# Substitutions in a minibinder directed at integration host factor subunit beta

The target was the beta subunit of integration host factor, a bacterial DNA-bending protein. The site spanned two helices, the loop between them and an adjoining strand, and combined nonpolar side chains with charged ones. The binder was a 69-residue miniprotein that presented two helices to this surface.

Target sequence: MTKKDIVREISKKLDLKQTTTKRVVQMTLDAIIDVLVEDREVQLRNFGVFRVHLRKPRKARNPVTGEAVQVPEKVAVRFKPGKEMARRLRQAYRSAASQRSESRTTSRRKAAE

Starting binder sequence: MSREERRLYLERKAREMSEAVAEMAGQIAAKYERNGGRNSEDQKRLAADLLSIGSQIIGSLARRARLKQ

Here is the predicted structure of the unmutated complex.
């Protein structure tokens, strides 16, 4: 699912002009970036927290050769789901886990037959 | 670069976001009126979630621009 797909789905469900939806969606994403640049953190109620993490240069091993190498400074962004997102995902995963477990059990019975 | 330039940038972004959200809210309201309030719970929830995110971002940009720091 892409940004264009999300814009289309929202516009369809809410009978919005796609240009209107696209503008809001794009500006939302751009604003998250702007605040992360400014504060290294964006807290969105009922959604989650984006946070920038900076790692200082350090020595590490090349996983292929085993040789020591310099690891340059790195910028990373982490997302921590808020309470509402975590609740909805936990609920959805319980259903998905149950359906996946039932589907797997059914497949095993079929194979054993 | 400068703090003032950054403040003006964030203020402009907040204002532009407010305008976009207001336009979207107007289209949602017009649809509600045309449908006689027949929108589904899923449509109402989606609209509310979208407007809530917009409002939160506008507030965050405005707070950063004015000075919490």
């Amino acid at each position: 699912m892409t940004k264009k797909d999300i814009v289309r789905e929202i516009s369809k469900k809410l009978d919005l002009k796609q240009t209107t939806t696209k503008r809001v969606v794009q500006m939302t994403l751009d604003a998250i970036i702007d605040v992360l640049v400014e504060d290294r953190e964006v807290q969105l109620r009922n959604f989650g927290v984006f946070r920038v993490h900076l790692r200082k240069p350090r020595k590490a091993r090349n996983p292929v050769t085993g040789e020591a190498v310099q690891v340059p400074e790195k910028v990373a962004v982490r997302f921590k789901p808020g309470k509402e997102m975590a609740r909805r995902l936990r609920q959805a995963y319980r259903s998905a886990a149950s359906q996946r477990s039932e589907s797997r059990t059914t497949s095993r019975r079929k194979a054993a037959e | 670069m400068s703090r003032e330039e950054r403040r003006l940038y964030l203020e402009r972004k907040a204002r532009e976001m407010s305008e976009a959200v207001a336009e979207m809210a107007g289209q949602i309201a017009a649809k509600y009126e045309r449908n006689g309030g027949r929108n589904s719970e899923d449509q109402k929830r989606l609209a509310a979630d979208l407007l809530s995110i917009g409002s939160q971002i506008i507030g965050s940009l405005a707070r950063r621009a004015r000075l919490k720091q």

All structures and outcomes described here were predicted computationally and remain unverified by experiment. Each round was compared with the baseline, the best design up to that point, and substitutions were carried forward only where stated.

(1) Leu50→Ala shortened a side chain on binder helix 2 that rested against target Ile10. The variant was predicted to bind far less avidly than the baseline. No reliable binding arrangement emerged, suggesting that alanine was too small to cover this nonpolar patch.

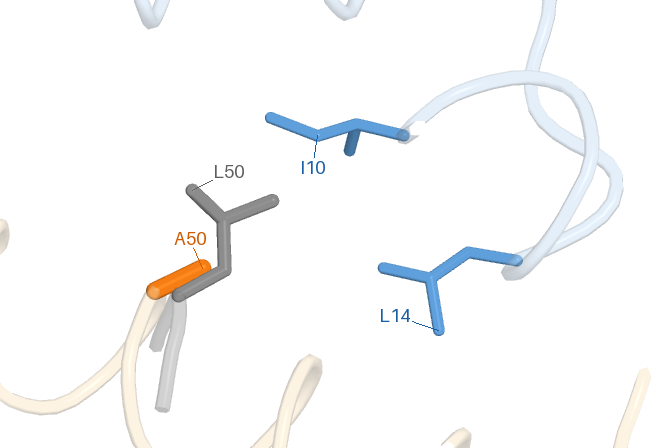
Leu50→Ala is shown near target Ile10 and Leu14, with the old side chain gray, the new one orange and target residues blue. Throughout, dashed lines are the polar contacts of just the one model drawn; some don't hold up in repeat predictions, and the text doesn't count them.

(2) Ala20→Tyr + Met24→Leu altered binder helix 1, where the alanine touched target Arg23 and the methionine lay against target Leu16, Thr20 and Val24. Should the pair be adopted, the prediction ran, the target would be held much more weakly. The complex could not be modelled with confidence. The bulky tyrosine may have crowded the interface, but neither substitution was tested alone.

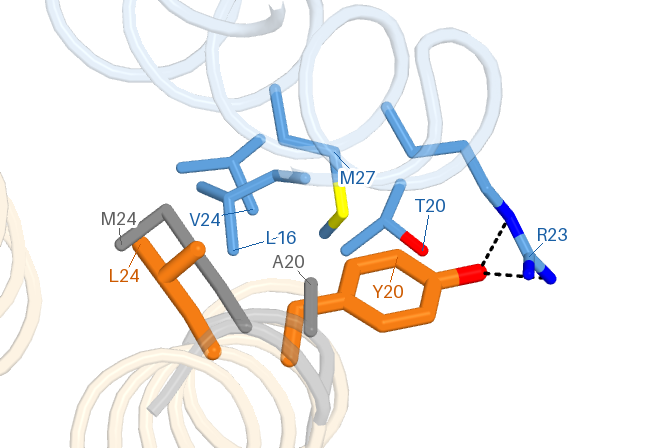
Ala20→Tyr + Met24→Leu is shown with target Leu16, Thr20, Arg23, Val24 and Met27.

(3) Gln56→Glu replaced a helix 2 amide that contacted target Leu44 and Arg45 and hydrogen-bonded to the latter's backbone. Predicted binding was greatly weakened relative to the baseline, and the binder's placement became uncertain. Glutamate has glutamine's shape but cannot donate a side-chain hydrogen bond, a loss that possibly outweighed any attraction to the arginine.

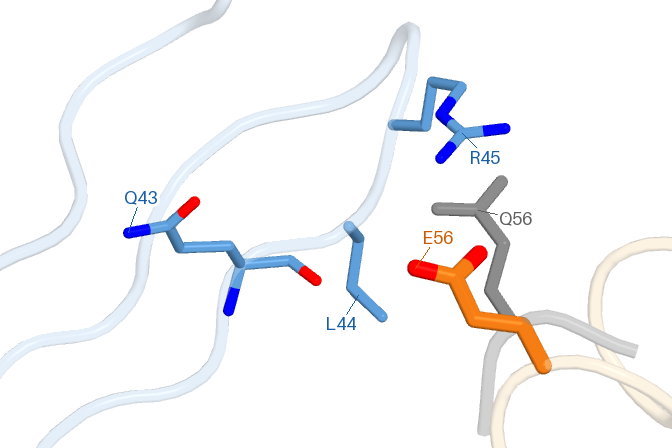
Gln56→Glu is shown with target Gln43, Leu44 and Arg45.

(4) Gln56→Phe put an aromatic ring in place of the same glutamine beside target Leu44 and Arg45. This variant was expected to bind far less avidly than the baseline. Again no dependable complex was obtained, which implied that nonpolar bulk could not stand in for the backbone hydrogen bond.

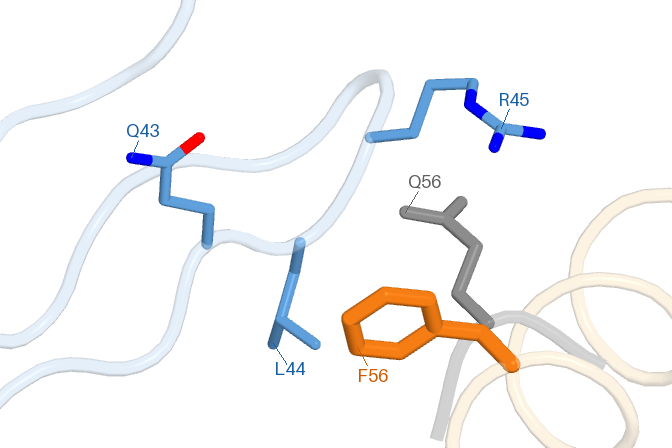
Gln56→Phe is shown with target Gln43, Leu44 and Arg45.

(5) Ile57→Leu moved the branch point of a helix 2 side chain that touched target Thr28. With this substitution, the target was predicted to be held much more tightly, and it entered the baseline. The leucine reached target Thr28, Ala31, Ile32 and Leu44, while binder Met17 gained contact with target Ala31. Branching farther from the backbone probably fitted this largely nonpolar pocket better.

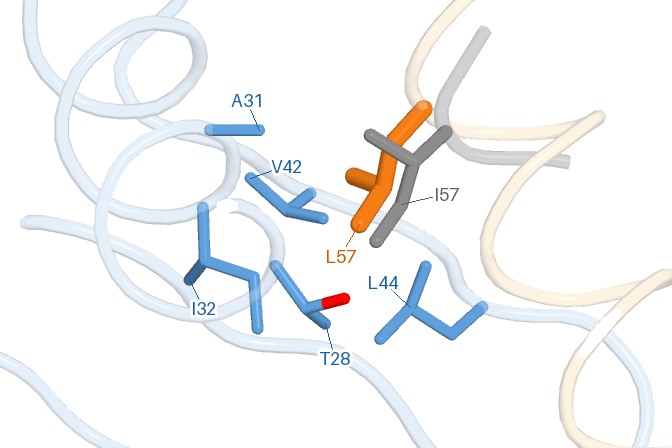
Ile57→Leu is shown with target Thr28, Ala31, Ile32, Val42 and Leu44.

(6) Tyr9→Asp removed a helix 1 ring that leaned on and hydrogen-bonded to target Asp34. Computed binding was essentially unchanged. The aspartate found no stable partner, but binder Lys13 formed a salt bridge with target Asp34, perhaps compensating.

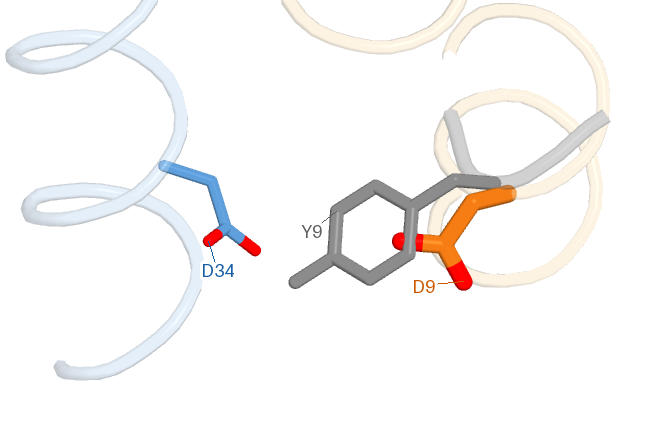
Tyr9→Asp is shown with target Asp34.

(7) Ala30→Glu added a charge at a helix 1 position that had no persistent target contact. The variant was predicted to bind about as well as the baseline. The glutamate also stayed clear of the target, the likely reason, although binder Gln27 lost its contact with target Leu16.

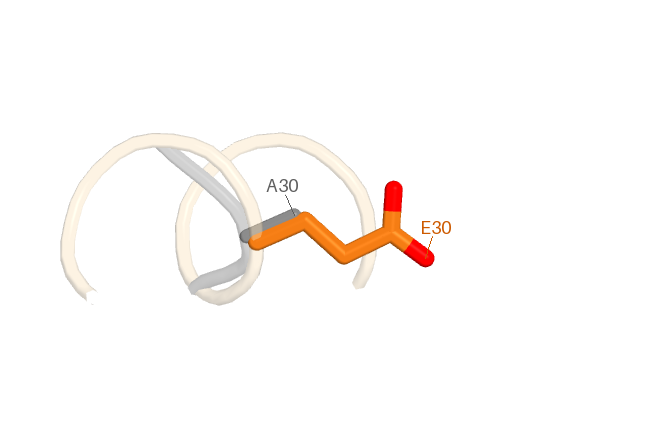
Ala30→Glu is shown with no target residue near enough to draw.

(8) Met24→Leu + Gln56→Glu changed the methionine lying against target Leu16, Thr20 and Val24 and the glutamine bonded to the backbone of target Arg45. Were both adopted, the modelled hold on the target would be much weaker. The leucine kept all three contacts, whereas the glutamate lost the hydrogen bond and only grazed the target. Contacts around target Asp15 also shifted. Together with round 3, this pointed to the glutamate, without clearing the leucine.

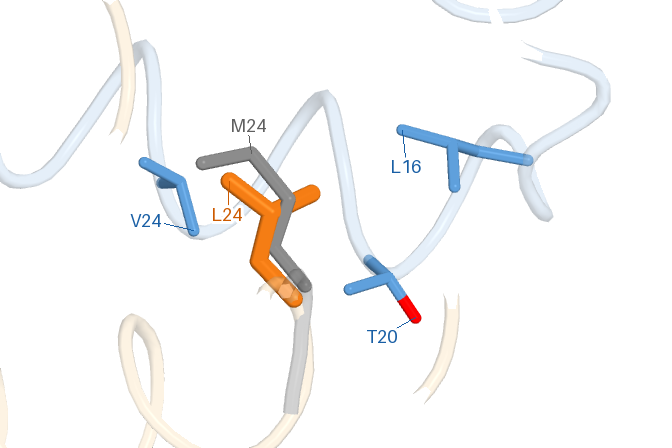
Met24→Leu is shown with target Leu16, Thr20 and Val24.

(9) Ser60→Gln lengthened a helix 2 residue that scarcely reached target Val35. Predicted binding improved relative to the baseline, and the substitution was kept. The glutamine packed against target Val35 and hydrogen-bonded to the backbone of target Gln43, its extra length apparently bringing an amide within reach of the strand.

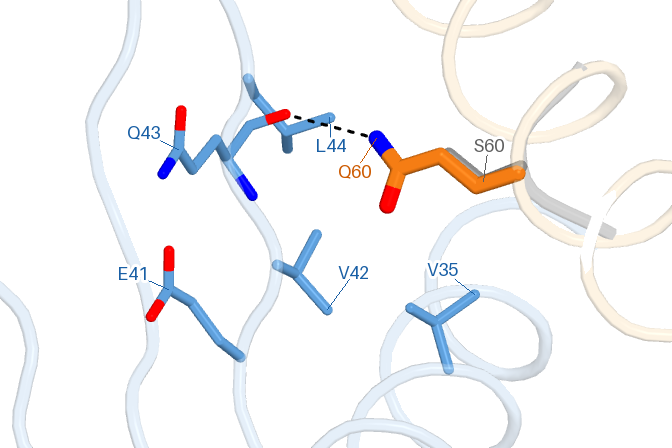
Ser60→Gln is shown with target Val35 and Glu41 through Leu44.

(10) Lys31→Phe + Lys68→Leu replaced a helix 1 lysine touching target Asp15 and a helix 2 lysine with no steady partner. The variant was expected to bind more avidly, and both substitutions were carried forward. The phenylalanine lay against target Leu14 and Asp15, while the leucine only brushed target Glu38. Binder Arg64 shifted its packing from target Asp39 to Glu38, and binder Arg45 approached the like-charged target Arg88. Covering target Leu14 plausibly helped, but the two contributions were not separated.

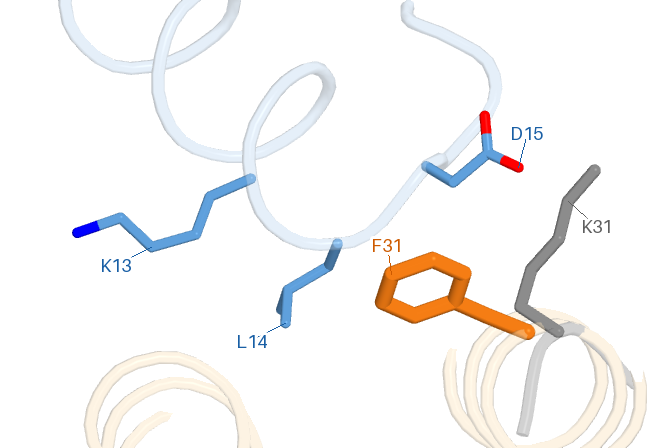
Lys31→Phe is shown with target Lys13, Leu14 and Asp15.

(11) Leu50→Phe + Leu61→Arg exchanged two helix 2 leucines, the first on target Ile10 and the second on target Ala31 and Val35. With the pair in place, the target was predicted to be held more weakly. The phenylalanine added target Val24 and Val25 to its contacts, and the arginine gave up target Val35 while forming a salt bridge with target Asp34. Binder Met17 and Arg64 also lost some packing. Either a crowded ring or a charge on a nonpolar patch could have been responsible.

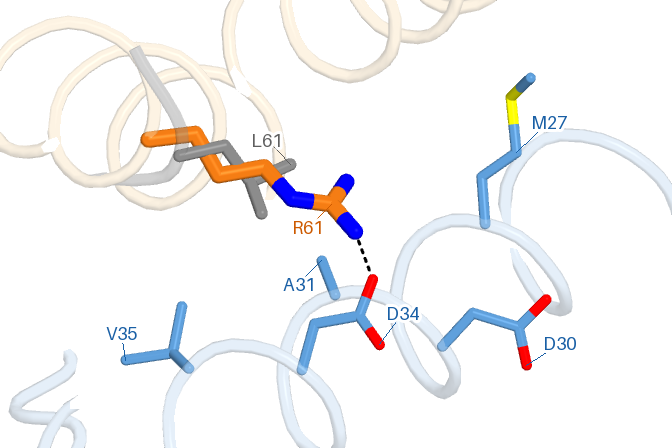
Leu61→Arg is shown with target Met27, Asp30, Ala31, Asp34 and Val35.

(12) Gln43→Ser shortened a binder helix 2 residue that hydrogen-bonded to the backbone of target Lys13. Modelled binding stayed about level with the baseline. The serine merely skimmed target Lys13 and Leu14, and binder Gln27 regained target Leu16. The lost bond seemed either dispensable or offset.

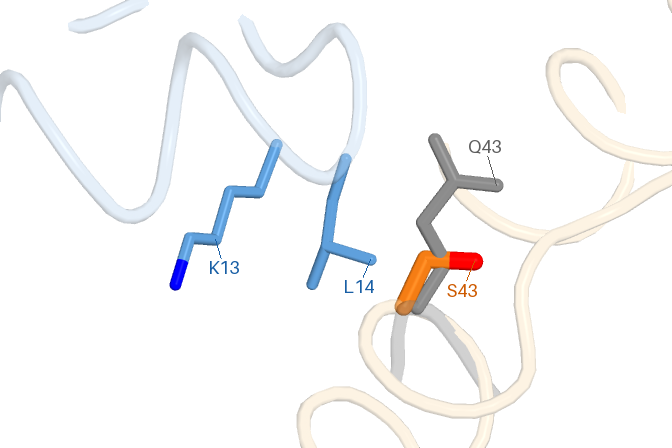
Gln43→Ser is shown with target Lys13 and Leu14.

(13) Glu23→Asp trimmed a helix 1 acid that packed against and hydrogen-bonded to target Thr20 and formed a salt bridge with target Arg23. The variant was predicted to bind about as well as the baseline. Only the hydrogen bond survived, and binder Gln27 again picked up target Leu16, so the salt bridge appeared inessential.

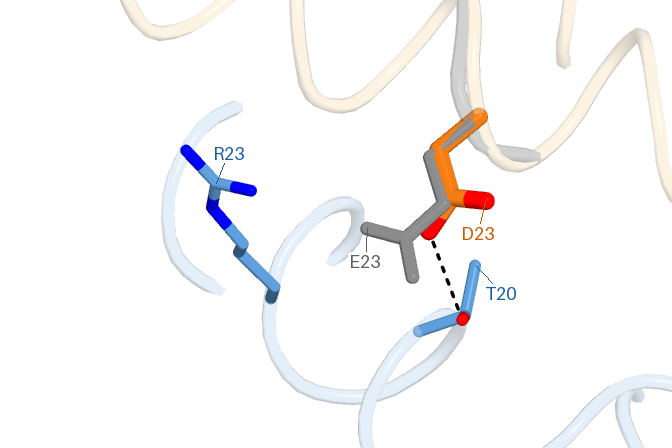
Glu23→Asp is shown with target Thr20 and Arg23.

(14) Arg64→Glu reversed the charge of a helix 2 residue that touched target Glu38 and formed a salt bridge with target Asp39. Were it adopted, the expected hold on the target would be about equally tight. The glutamate lay against both acids, and exposure to solvent may have softened the repulsion.

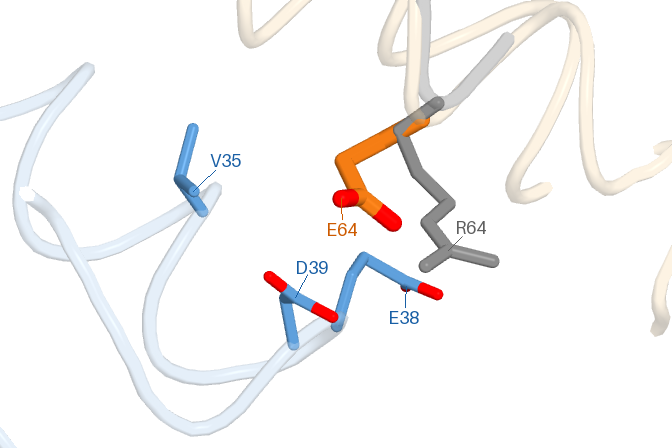
Arg64→Glu is shown with target Val35, Glu38 and Asp39.

(15) Arg6→Lys + Leu50→Val changed a helix 1 arginine salt-bridged to target Glu38 and the leucine on target Ile10. Computed binding was roughly unchanged. The lysine touched target Glu38 without the bridge, and the valine made only glancing contact with target Ile10 and Val24. Valine may have supplied bulk that alanine lacked in round 1, or the later baseline may have been more forgiving.

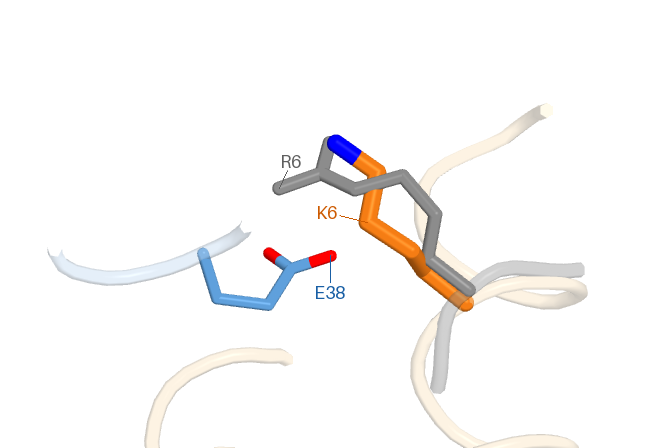
Arg6→Lys is shown with target Glu38.

(16) Arg64→Lys exchanged the arginine contacting target Glu38 and Asp39 for another basic residue. The variant was expected to bind about as avidly as the baseline. The lysine packed against target Asp39 and preserved that salt bridge, consistent with a tolerant position.

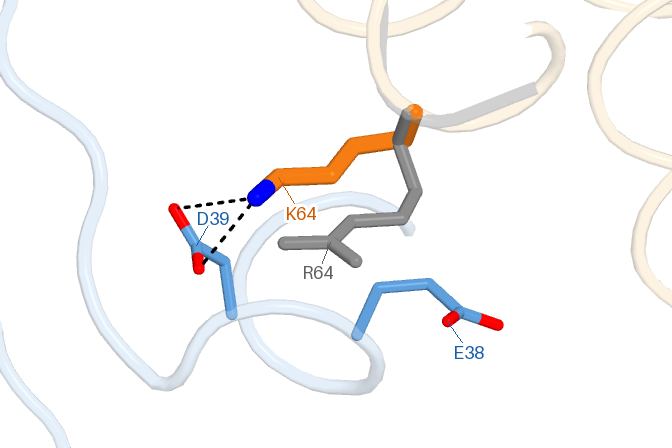
Arg64→Lys is shown with target Glu38 and Asp39.

(17) Arg6→Asp put an acid in place of the arginine paired with target Glu38. With this substitution, the target was predicted to be held about equally tightly. Like charges now sat close together at little apparent cost, suggesting that the original salt bridge contributed little.

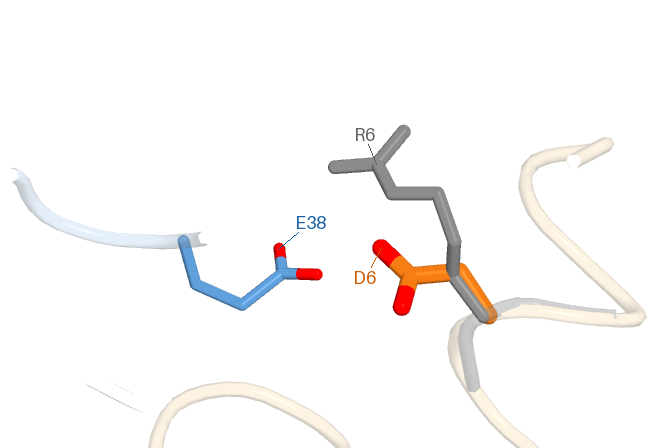
Arg6→Asp is shown with target Glu38.

(18) Lys13→Gly removed a binder helix 1 side chain that lightly touched target Met27, Asp30 and Asp34. Predicted binding was essentially unchanged relative to the baseline. The glycine just grazed target Met27, and binder Arg45 no longer lay near target Arg88. The lysine probably had little interaction to lose.

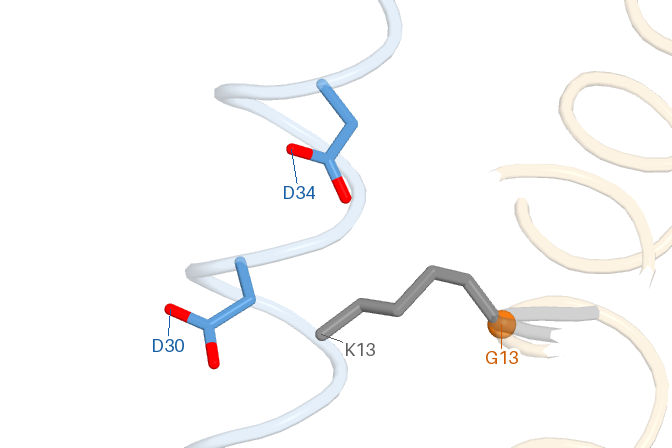
Lys13→Gly is shown with target Asp30 and Asp34.

The best design overall was that of round 10, which carried Lys31→Phe + Ile57→Leu + Ser60→Gln + Lys68→Leu. It was predicted to bind far better than the starting design, with a confidently modelled interface.

Final binder sequence: MSREERRLYLERKAREMSEAVAEMAGQIAAFYERNGGRNSEDQKRLAADLLSIGSQLIGQLARRARLLQ

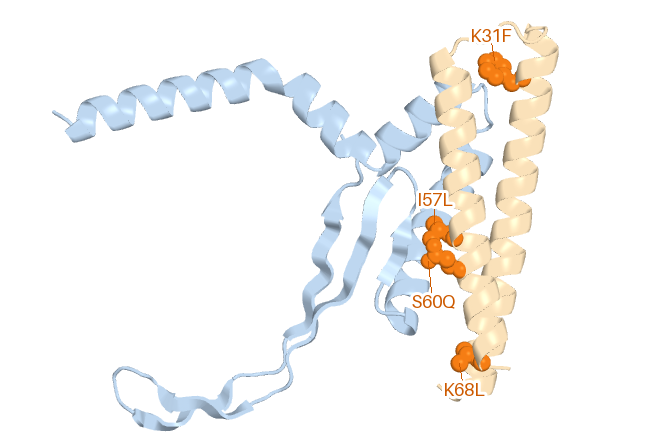
The final complex is shown with the target pale blue, the binder pale orange and side chains differing from the start as orange spheres.

The predictions favored an interface carried by binder helix 2. Leucine at position 57 suited the pocket of target Thr28, Ala31, Ile32 and Leu44, and glutamines at 56 and 60 supplied hydrogen bonds to the target backbone at Arg45 and Gln43. A medium aliphatic residue suited binder position 50, opposite target Ile10. Paired substitutions gave less direct support for phenylalanine at binder position 31, leucine at 61 and 68, and retaining Ala20 and Met24. The predictions disfavored alanine at 50 and glutamate or phenylalanine at 56, as well as the pairs Tyr20 with Leu24 and Phe50 with Arg61. Salt bridges from binder positions 6, 23 and 64 could each be given up, so the modelled preference was for well-fitted nonpolar side chains and amides reaching the target's strand, more than for matched surface charges.